A tyrosine on a target helix, held between the framework and CDR2 of a nanobody, marks the binding site on a CHC2 zinc finger domain-containing protein from Bacteroidaceae. All structures and binding outcomes described here are computed rather than measured.

Target sequence: MNIETAKQINLADYLHSLGYSPVKQQGINLWYKSPLREETEASFKVNTERNQWYDFGLGKGGGIIELAAHLYATDHVPYLLERIAEQTPHVHPVSFFYGTHALPISIC

Starting nanobody (VHH): QVQLQESGGGLVQAGGSLRLSCAASGSTGGFARMGWYRQAPGKQREFVAISLRVNNVYAGSVKGRFTISRDNAKNTVYLQMNSLEPEDTAVYYCNVLRNLDNYWGQGTQVTVSA

Folding the sequences together gives this model.
């Protein structure tokens, strides 16, 4: 897996593979209790068009690689790509299937 | 300042078991992620198991043999290591995540003899 392929992985599907579900949806935005801090209100947003997250409690955002870097405590990108691939073996890297987009929460 | 106290390392025969503990102090809040990492001589540090708020994630090499757990009231994370193999020999590090800051323990040596 390379960086471009990893960035095409649906962020909500990745979060679901880790056990996180959105608390609510507002248009293209999914709201979660943050995977990066203790909180009681959903202030972690996933923009499903940009495939990016933003944590309003931390004032930080990024994509799937940046999220994985926080979760695995490393900046080593090749290592992170392997960890992402292990969590998302059912997600196709090619845009044809990705363009028809399986529902990120209901795959299993 | 967060302070981590690790315990439970040592020497064990192949097939044996060890339980690691790591207590975090110096914080009034909990941690979004607590975890165990290891580094064998000449290798990069790798994750072993992480405890997320909602789930646990394991390295493929330890699935079914190692179990991570935590006690949020004590801010303590545990690693039960069963069916140990010589390849599990490494320094094991506790890590906690608070507000994007990572805190690392000093490490505890685990040595598994054939």
């Amino acid at each position: 897996m390379n960086i471009e392929t990893a960035k095409q992985i649906n962020l909500a599907d990745y979060l679901h593979s880790l056990g996180y579900s959105p608390v609510k949806q507002q248009g293209i935005n999914l709201w979660y209790k943050s995977p990066l801090r203790e909180e009681t209100e959903a202030s972690f947003k996933v923009n499903t068009e940009r495939n990016q997250w933003y944590d309003f409690g931390l004032g930080k955002g990024g994509g799937i690689i940046e999220l994985a870097a926080h979760l695995y405590a490393t900046d080593h990108v090749p290592y992170l790509l392997e960890r992402i691939a292990e969590q998302t073996p059912h997600v196709h890297p090619v845009s044809f299937f990705y363009g028809t987009h399986a529902l990120p929460i209901s795959i299993c | 300042q967060v302070q981590l106290q690790e315990s439970g390392g040592g020497l064990v025969q192949a097939g044996g078991s060890l339980r690691l503990s790591c207590a975090a102090s110096g914080s009034t809040g909990g941690f979004a992620r607590m975890g165990w990492y290891r580094q064998a001589p000449g290798k990069q540090r790798e994750f072993v198991a992480i405890s997320l708020r909602v789930n646990n994630v394991y390295a493929g090499s330890v699935k079914g043999r190692f179990t991570i757990s935590r006690d949020n009231a004590k801010n303590t994370v545990y690693l039960q290591m069963n069916s140990l193999e010589p390849e599990d020999t490494a320094v094991y590090y506790c890590n906690v995540l608070r507000n994007l800051d990572n805190y690392w323990g000093q490490g505890t040596q685990v040595t598994v003899s054939a």

Numbering is sequential along each chain, not an antibody scheme. That tyrosine, target Tyr72, meets binder Tyr37, Phe47 and Ile50. CDR2 also covers target Leu18 and Tyr20, while CDR1 and CDR3 reach the loop around target Leu36. Each trial mutates the parent, meaning the best binder so far.

## Trial 1: positions 52 and 95

Carrying Leu52→Gly/Asn95→Ala, the binder forms a predicted interaction far weaker than the parent's. In the parent, CDR2 Leu52 rests against target Leu18 and Tyr20, and framework Asn95 grazes target Ala73. The variant cannot be placed reliably. Glycine probably leaves a hydrophobic patch uncovered, although either mutation could be responsible.

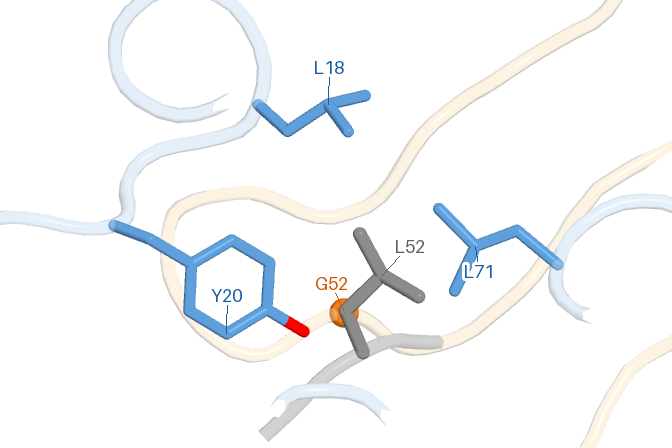
Leu52→Gly laid onto the parent's pose, with the old side chain gray, the new residue orange and target Leu18, Tyr20 and Leu71 blue. Dashes in these pictures mark polar contacts in a single prediction; the text follows the consensus of the predictions, so the two can differ.

## Trial 2: positions 55 and 99

Bearing Asn55→Tyr/Asn99→Tyr, the binder is predicted to bind much less strongly. CDR2 Tyr55 stays against target Leu18 but loses the asparagine's hydrogen bond to its backbone. CDR3 Tyr99 retains contact with target Leu58, while binder Leu97 loses target Leu36. The bulky rings may displace their neighbours.

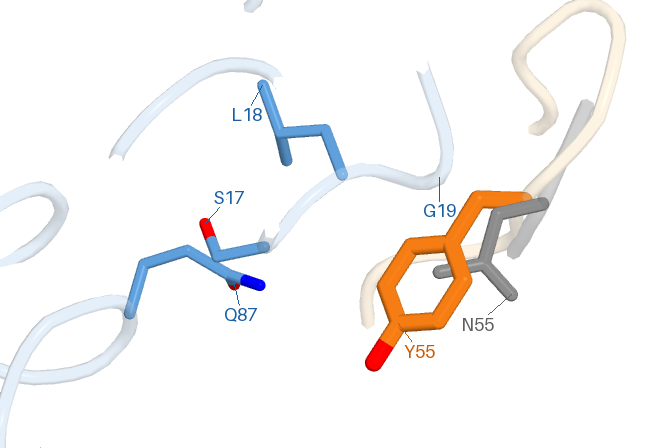
Asn55→Tyr beside target Ser17, Leu18, Gly19 and Gln87.

## Trial 3: positions 54 and 99

The modelled interface after Val54→Asn/Asn99→Ser is plausibly about as stable as before, and the parent stays. Position 54 gives up packing against target Gly19 and Tyr20, and position 99 against target Leu58, suggesting that these contacts contribute little. The hydrogen bond from binder Asn55 shifts along the target backbone from Leu18 to Ser17.

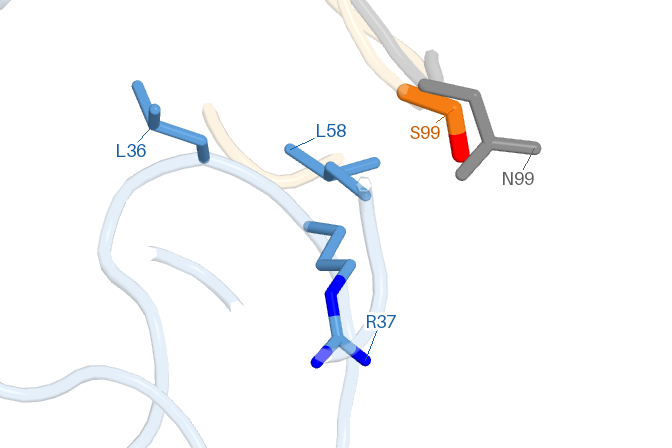
Asn99→Ser near target Leu36, Arg37 and Leu58.

## Trial 4: positions 52 and 99

The expectation is that Leu52→Phe/Asn99→Ser greatly weakens binding. Phe52 keeps target Leu18 and Tyr20 and adds Leu71, but binder Val54 loses target Tyr20, and binder Asn55 its hydrogen bond. Ser99 again makes only glancing contact. Since trial 3 tolerates that serine, the likelier cause is a ring too large for position 52.

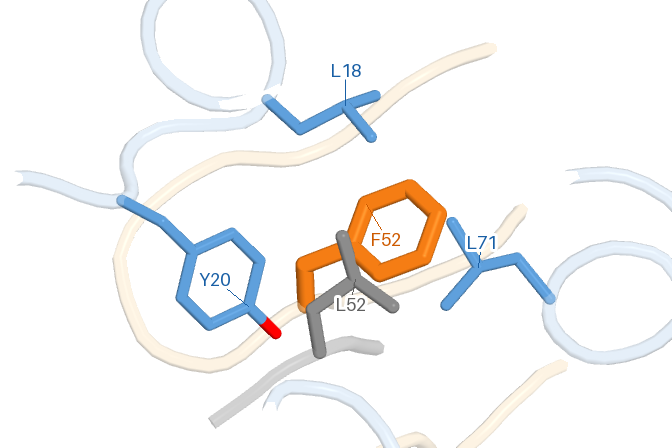
Leu52→Phe with target Leu18, Tyr20 and Leu71.

## Trial 5: positions 31 and 52

Phe31→Met/Leu52→Arg pushes predicted binding sharply downward. No dependable pose emerges. In the parent, CDR1 Phe31 only brushes target Glu38, so a long, charged side chain facing target Leu18 and Tyr20 is the more plausible problem.

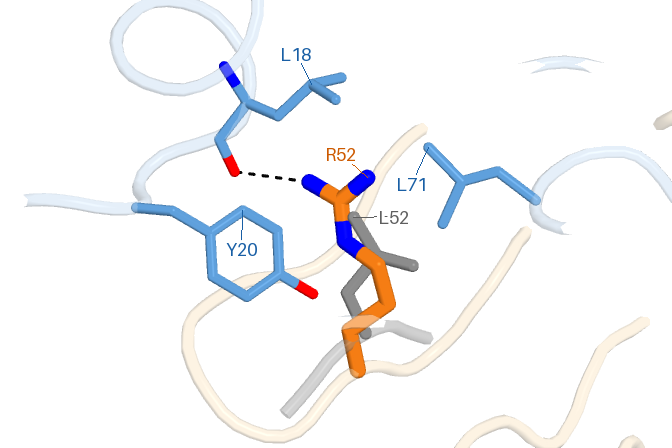
Leu52→Arg with target Leu18, Tyr20 and Leu71.

## Trial 6: positions 53 and 57

Under Arg53→Leu/Val57→Gln, the computed interface becomes far weaker. CDR2 Arg53 hydrogen-bonds to the backbone of target Lys33 and Ser34. Leucine's side chain cannot, and lies against target Glu38 instead. Gln57 gains packing with target Leu18 and a hydrogen bond to target Gln87, but binder Asn55 loses its hold on Leu18. The gains apparently fail to offset the losses.

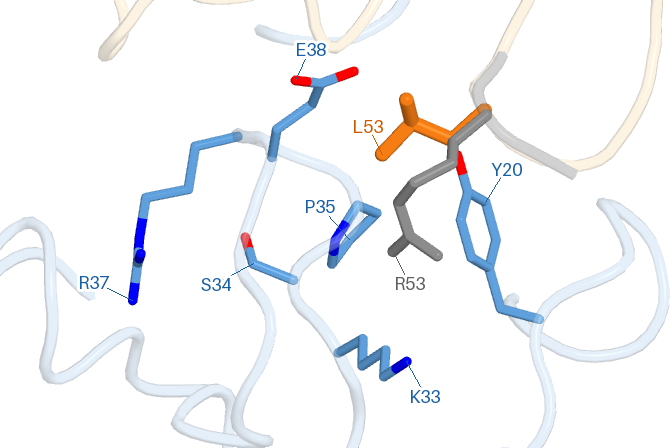
Arg53→Leu near target Lys33, Ser34 and Glu38.

## Trial 7: positions 33 and 54

Carrying Arg33→Val/Val54→Asn, the binder forms a stronger predicted interaction, and this variant becomes the parent. CDR1 Arg33 hydrogen-bonds to the backbone of target His70 and Leu71, whereas Val33 merely skims Pro35 and Leu71. Asn54 likewise retains only slight contact with target Gly19.

The contacts do not explain the gain. Asn54 also appears in the neutral trial 3, which points tentatively to position 33, where removing water from a charged arginine may cost more than its hydrogen bonds return.

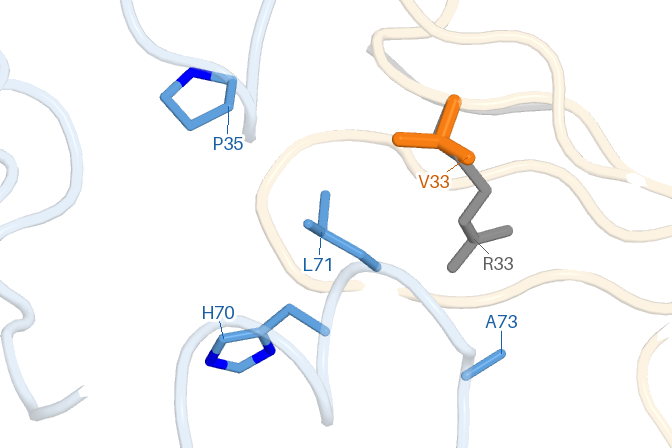
Arg33→Val among target Pro35, His70, Leu71 and Ala73.

## Trial 8: positions 31 and 53

Bearing Phe31→Val/Arg53→Tyr, the binder is expected to bind less strongly than the new parent. Position 31 remains marginal beside target Glu38. Tyr53 lies against target Tyr20 and hydrogen-bonds to it through its own backbone, but the arginine's bonds to the target backbone at Lys33 and Ser34 disappear. An aromatic ring seems to replace only part of what arginine supplies.

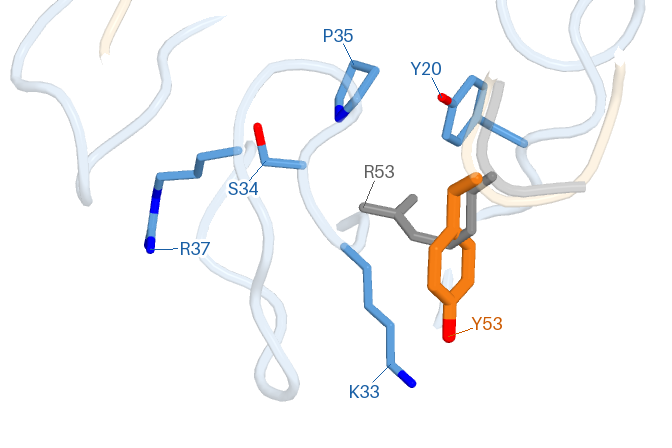
Arg53→Tyr near target Tyr20, Lys33 and Ser34.

## Trial 9: positions 97 and 102

The modelled interface after Leu97→Val/Asn102→Ser is plausibly less stable. Both CDR3 side chains shorten. Leu97 sits against target Leu36 and His70, while valine scarcely reaches His70, and Ser102 loses most of the asparagine's contact with target Ala73. A new backbone hydrogen bond between binder Asn99 and target Leu36 apparently does not make up for the looser packing.

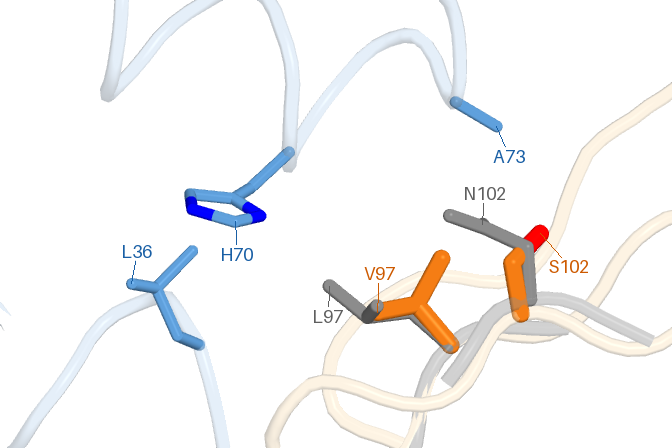
Leu97→Val/Asn102→Ser with target Leu36, His70 and Ala73.

## Trial 10: positions 55 and 57

The prediction is that Asn55→Gly/Val57→Ile strengthens binding, and both mutations are carried forward. Gly55 surrenders the asparagine's hydrogen bond and packing with target Leu18, while Ile57, one carbon larger than valine, now settles against that leucine. Binder Asn54 closes onto target Gly19, and the backbone of binder Arg53 hydrogen-bonds to target Tyr20. Glycine may let CDR2 bend closer as isoleucine supplies hydrophobic cover, but their contributions are not separated.

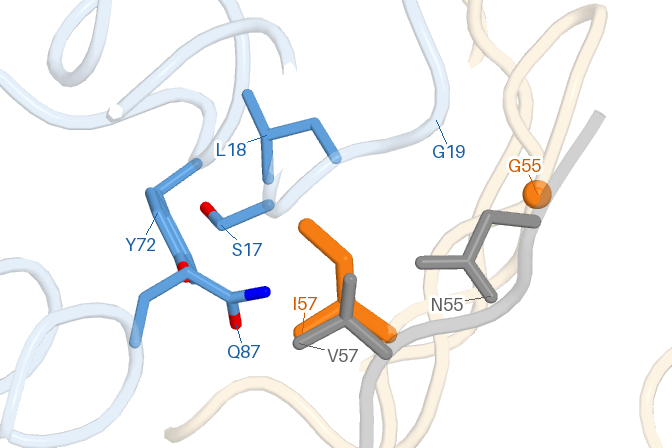
Asn55→Gly/Val57→Ile around target Leu18, Gly19, Tyr72 and Gln87.

## Trial 11: positions 53 and 97

Arg53→Leu/Leu97→Tyr drives computed binding steeply downward. The variant has no trustworthy pose. In the current parent, Arg53 hydrogen-bonds to the backbone of target Ser34 and Arg37, and Leu97 fits against target Leu36 and His70. Lost hydrogen-bond donors and crowding by the tyrosine could both contribute.

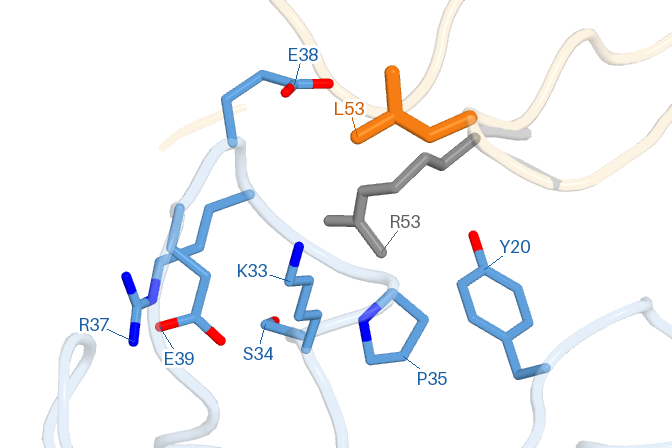
Arg53→Leu laid onto the parent's pose, near target Tyr20, Ser34 and Arg37.

## Trial 12: positions 50 and 102

Under Ile50→His/Asn102→Leu, the predicted interface becomes much weaker. The parent's Ile50 presses against target Tyr72, and its Asn102 against target Ala73. Polar histidine may be a poor substitute beside the tyrosine ring, but the variant's placement is too uncertain to show this.

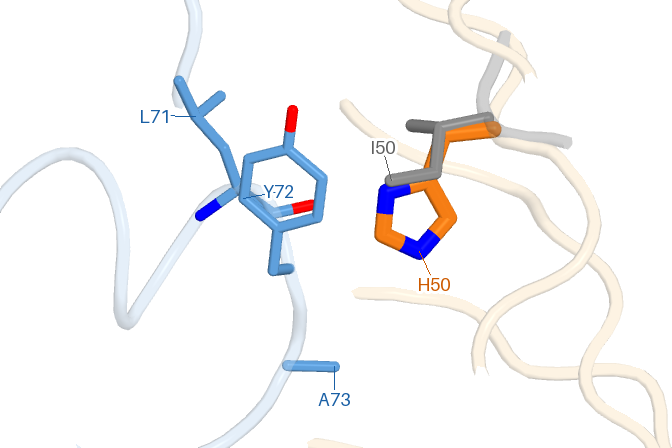
Ile50→His beside target Leu71, Tyr72 and Ala73.

## Trial 13: positions 50 and 95

Carrying Ile50→Val/Asn95→Glu, the binder forms a far weaker computed interaction than the parent does. Again, its position on the target is unresolved. Valine trims a side chain that contacts target Tyr72, and glutamate may bury an unpaired charge near target Ala73.

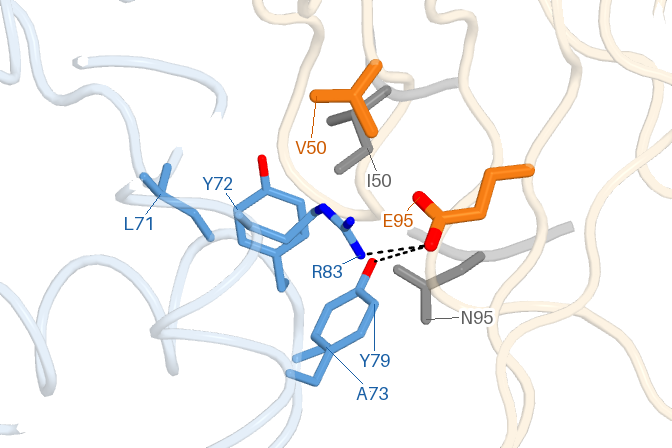
Ile50→Val/Asn95→Glu with target Leu71, Tyr72, Ala73, Tyr79 and Arg83.

## Trial 14: positions 32 and 97

Bearing Ala32→Leu/Leu97→Phe, the binder is predicted to bind far less strongly. In the parent, CDR1 Ala32 and CDR3 Leu97 both touch target Leu36. Enlarging both may leave too little room for that target loop, although no reliable pose is available to confirm it.

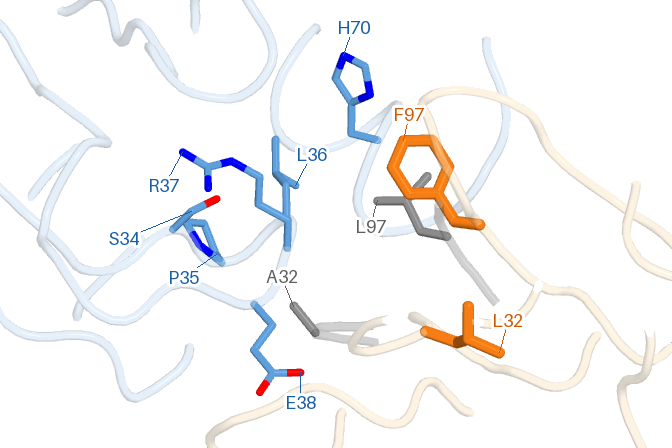
Ala32→Leu/Leu97→Phe around target Leu36, Arg37 and His70.

## Trial 15: positions 55 and 100

The modelled interface after Gly55→Pro/Leu100→Val is plausibly much less stable. Pro55 gains contact with target Leu18 and Gly19, yet the backbone of binder Arg53 loses its hydrogen bond to target Tyr20, perhaps because proline constrains CDR2. Val100 keeps target Lys60 and His70 but falls short of Leu58, which binder Asn99 now contacts.

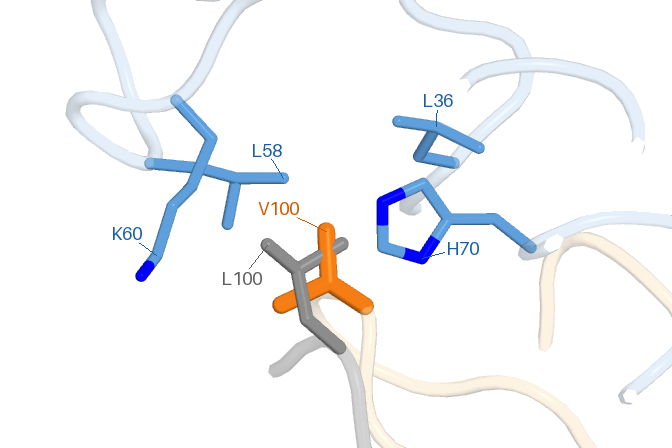
Leu100→Val with target Leu36, Leu58, Lys60 and His70.

## Trial 16: positions 32 and 95

The expectation is that Ala32→Ile/Asn95→Trp weakens binding severely. Ile32 keeps target Arg37 but exchanges Leu36 for Glu38. Trp95 adds packing with target Leu71 and Ala73, while binder Tyr37 loses its packing with target Tyr72, and binder Leu97 with target Leu36. The extra bulk appears to pry established contacts apart.

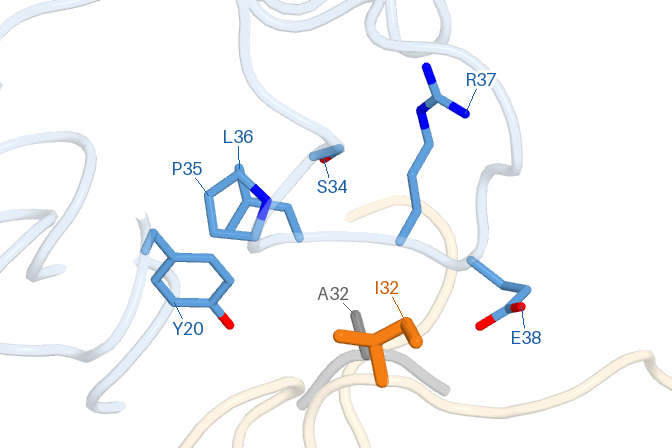
Ala32→Ile beside target Leu36, Arg37 and Glu38.

## The resulting design

The best design comes from trial 10 and carries Arg33→Val/Val54→Asn/Asn55→Gly/Val57→Ile. Its predicted binding is far stronger than that of the starting nanobody, and its interface is modelled with confidence.

Final sequence: QVQLQESGGGLVQAGGSLRLSCAASGSTGGFAVMGWYRQAPGKQREFVAISLRNGNIYAGSVKGRFTISRDNAKNTVYLQMNSLEPEDTAVYYCNVLRNLDNYWGQGTQVTVSA

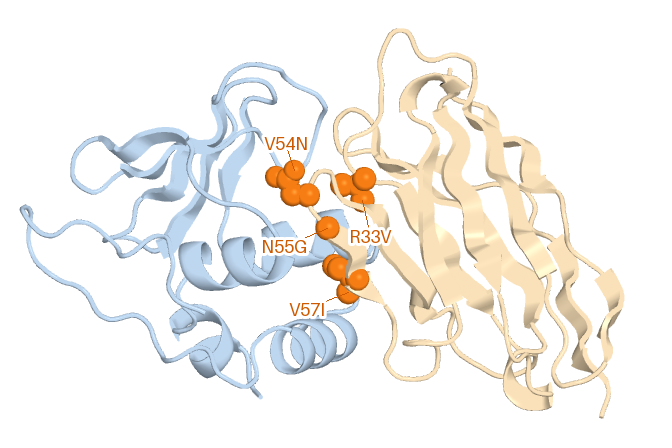
The final complex, with the target pale blue, the binder pale orange and side chains that differ from the start as orange spheres.

## What the predictions favor

Because mutations come in pairs, preferences at single positions are inferences. The predictions favor aromatic and aliphatic cover over target Tyr72 and Ala73, supplied by binder Ile50 and the unvaried Tyr37, Phe47 and Trp104, with Asn102 alongside. Around target Leu18 and Tyr20, they favor leucine at binder position 52 and flexible Gly55 paired with hydrophobic Ile57. Binder Arg53 offers the reach and hydrogen-bond donors for the target loop backbone at Ser34 and Arg37. A small binder Ala32 and full-length leucines at 97 and 100 fit the surface formed by target Leu36, Leu58 and His70. Binder positions 33 and 54 accept valine and asparagine.

The predictions disfavor glycine, a ring or a charge at binder position 52, replacing Ile50 or Arg53, proline or tyrosine at 55, shortening the CDR3 leucines, and adding bulk at 32, 95 or 97. A new contact is no guarantee of improvement, particularly when neighbouring residues lose theirs.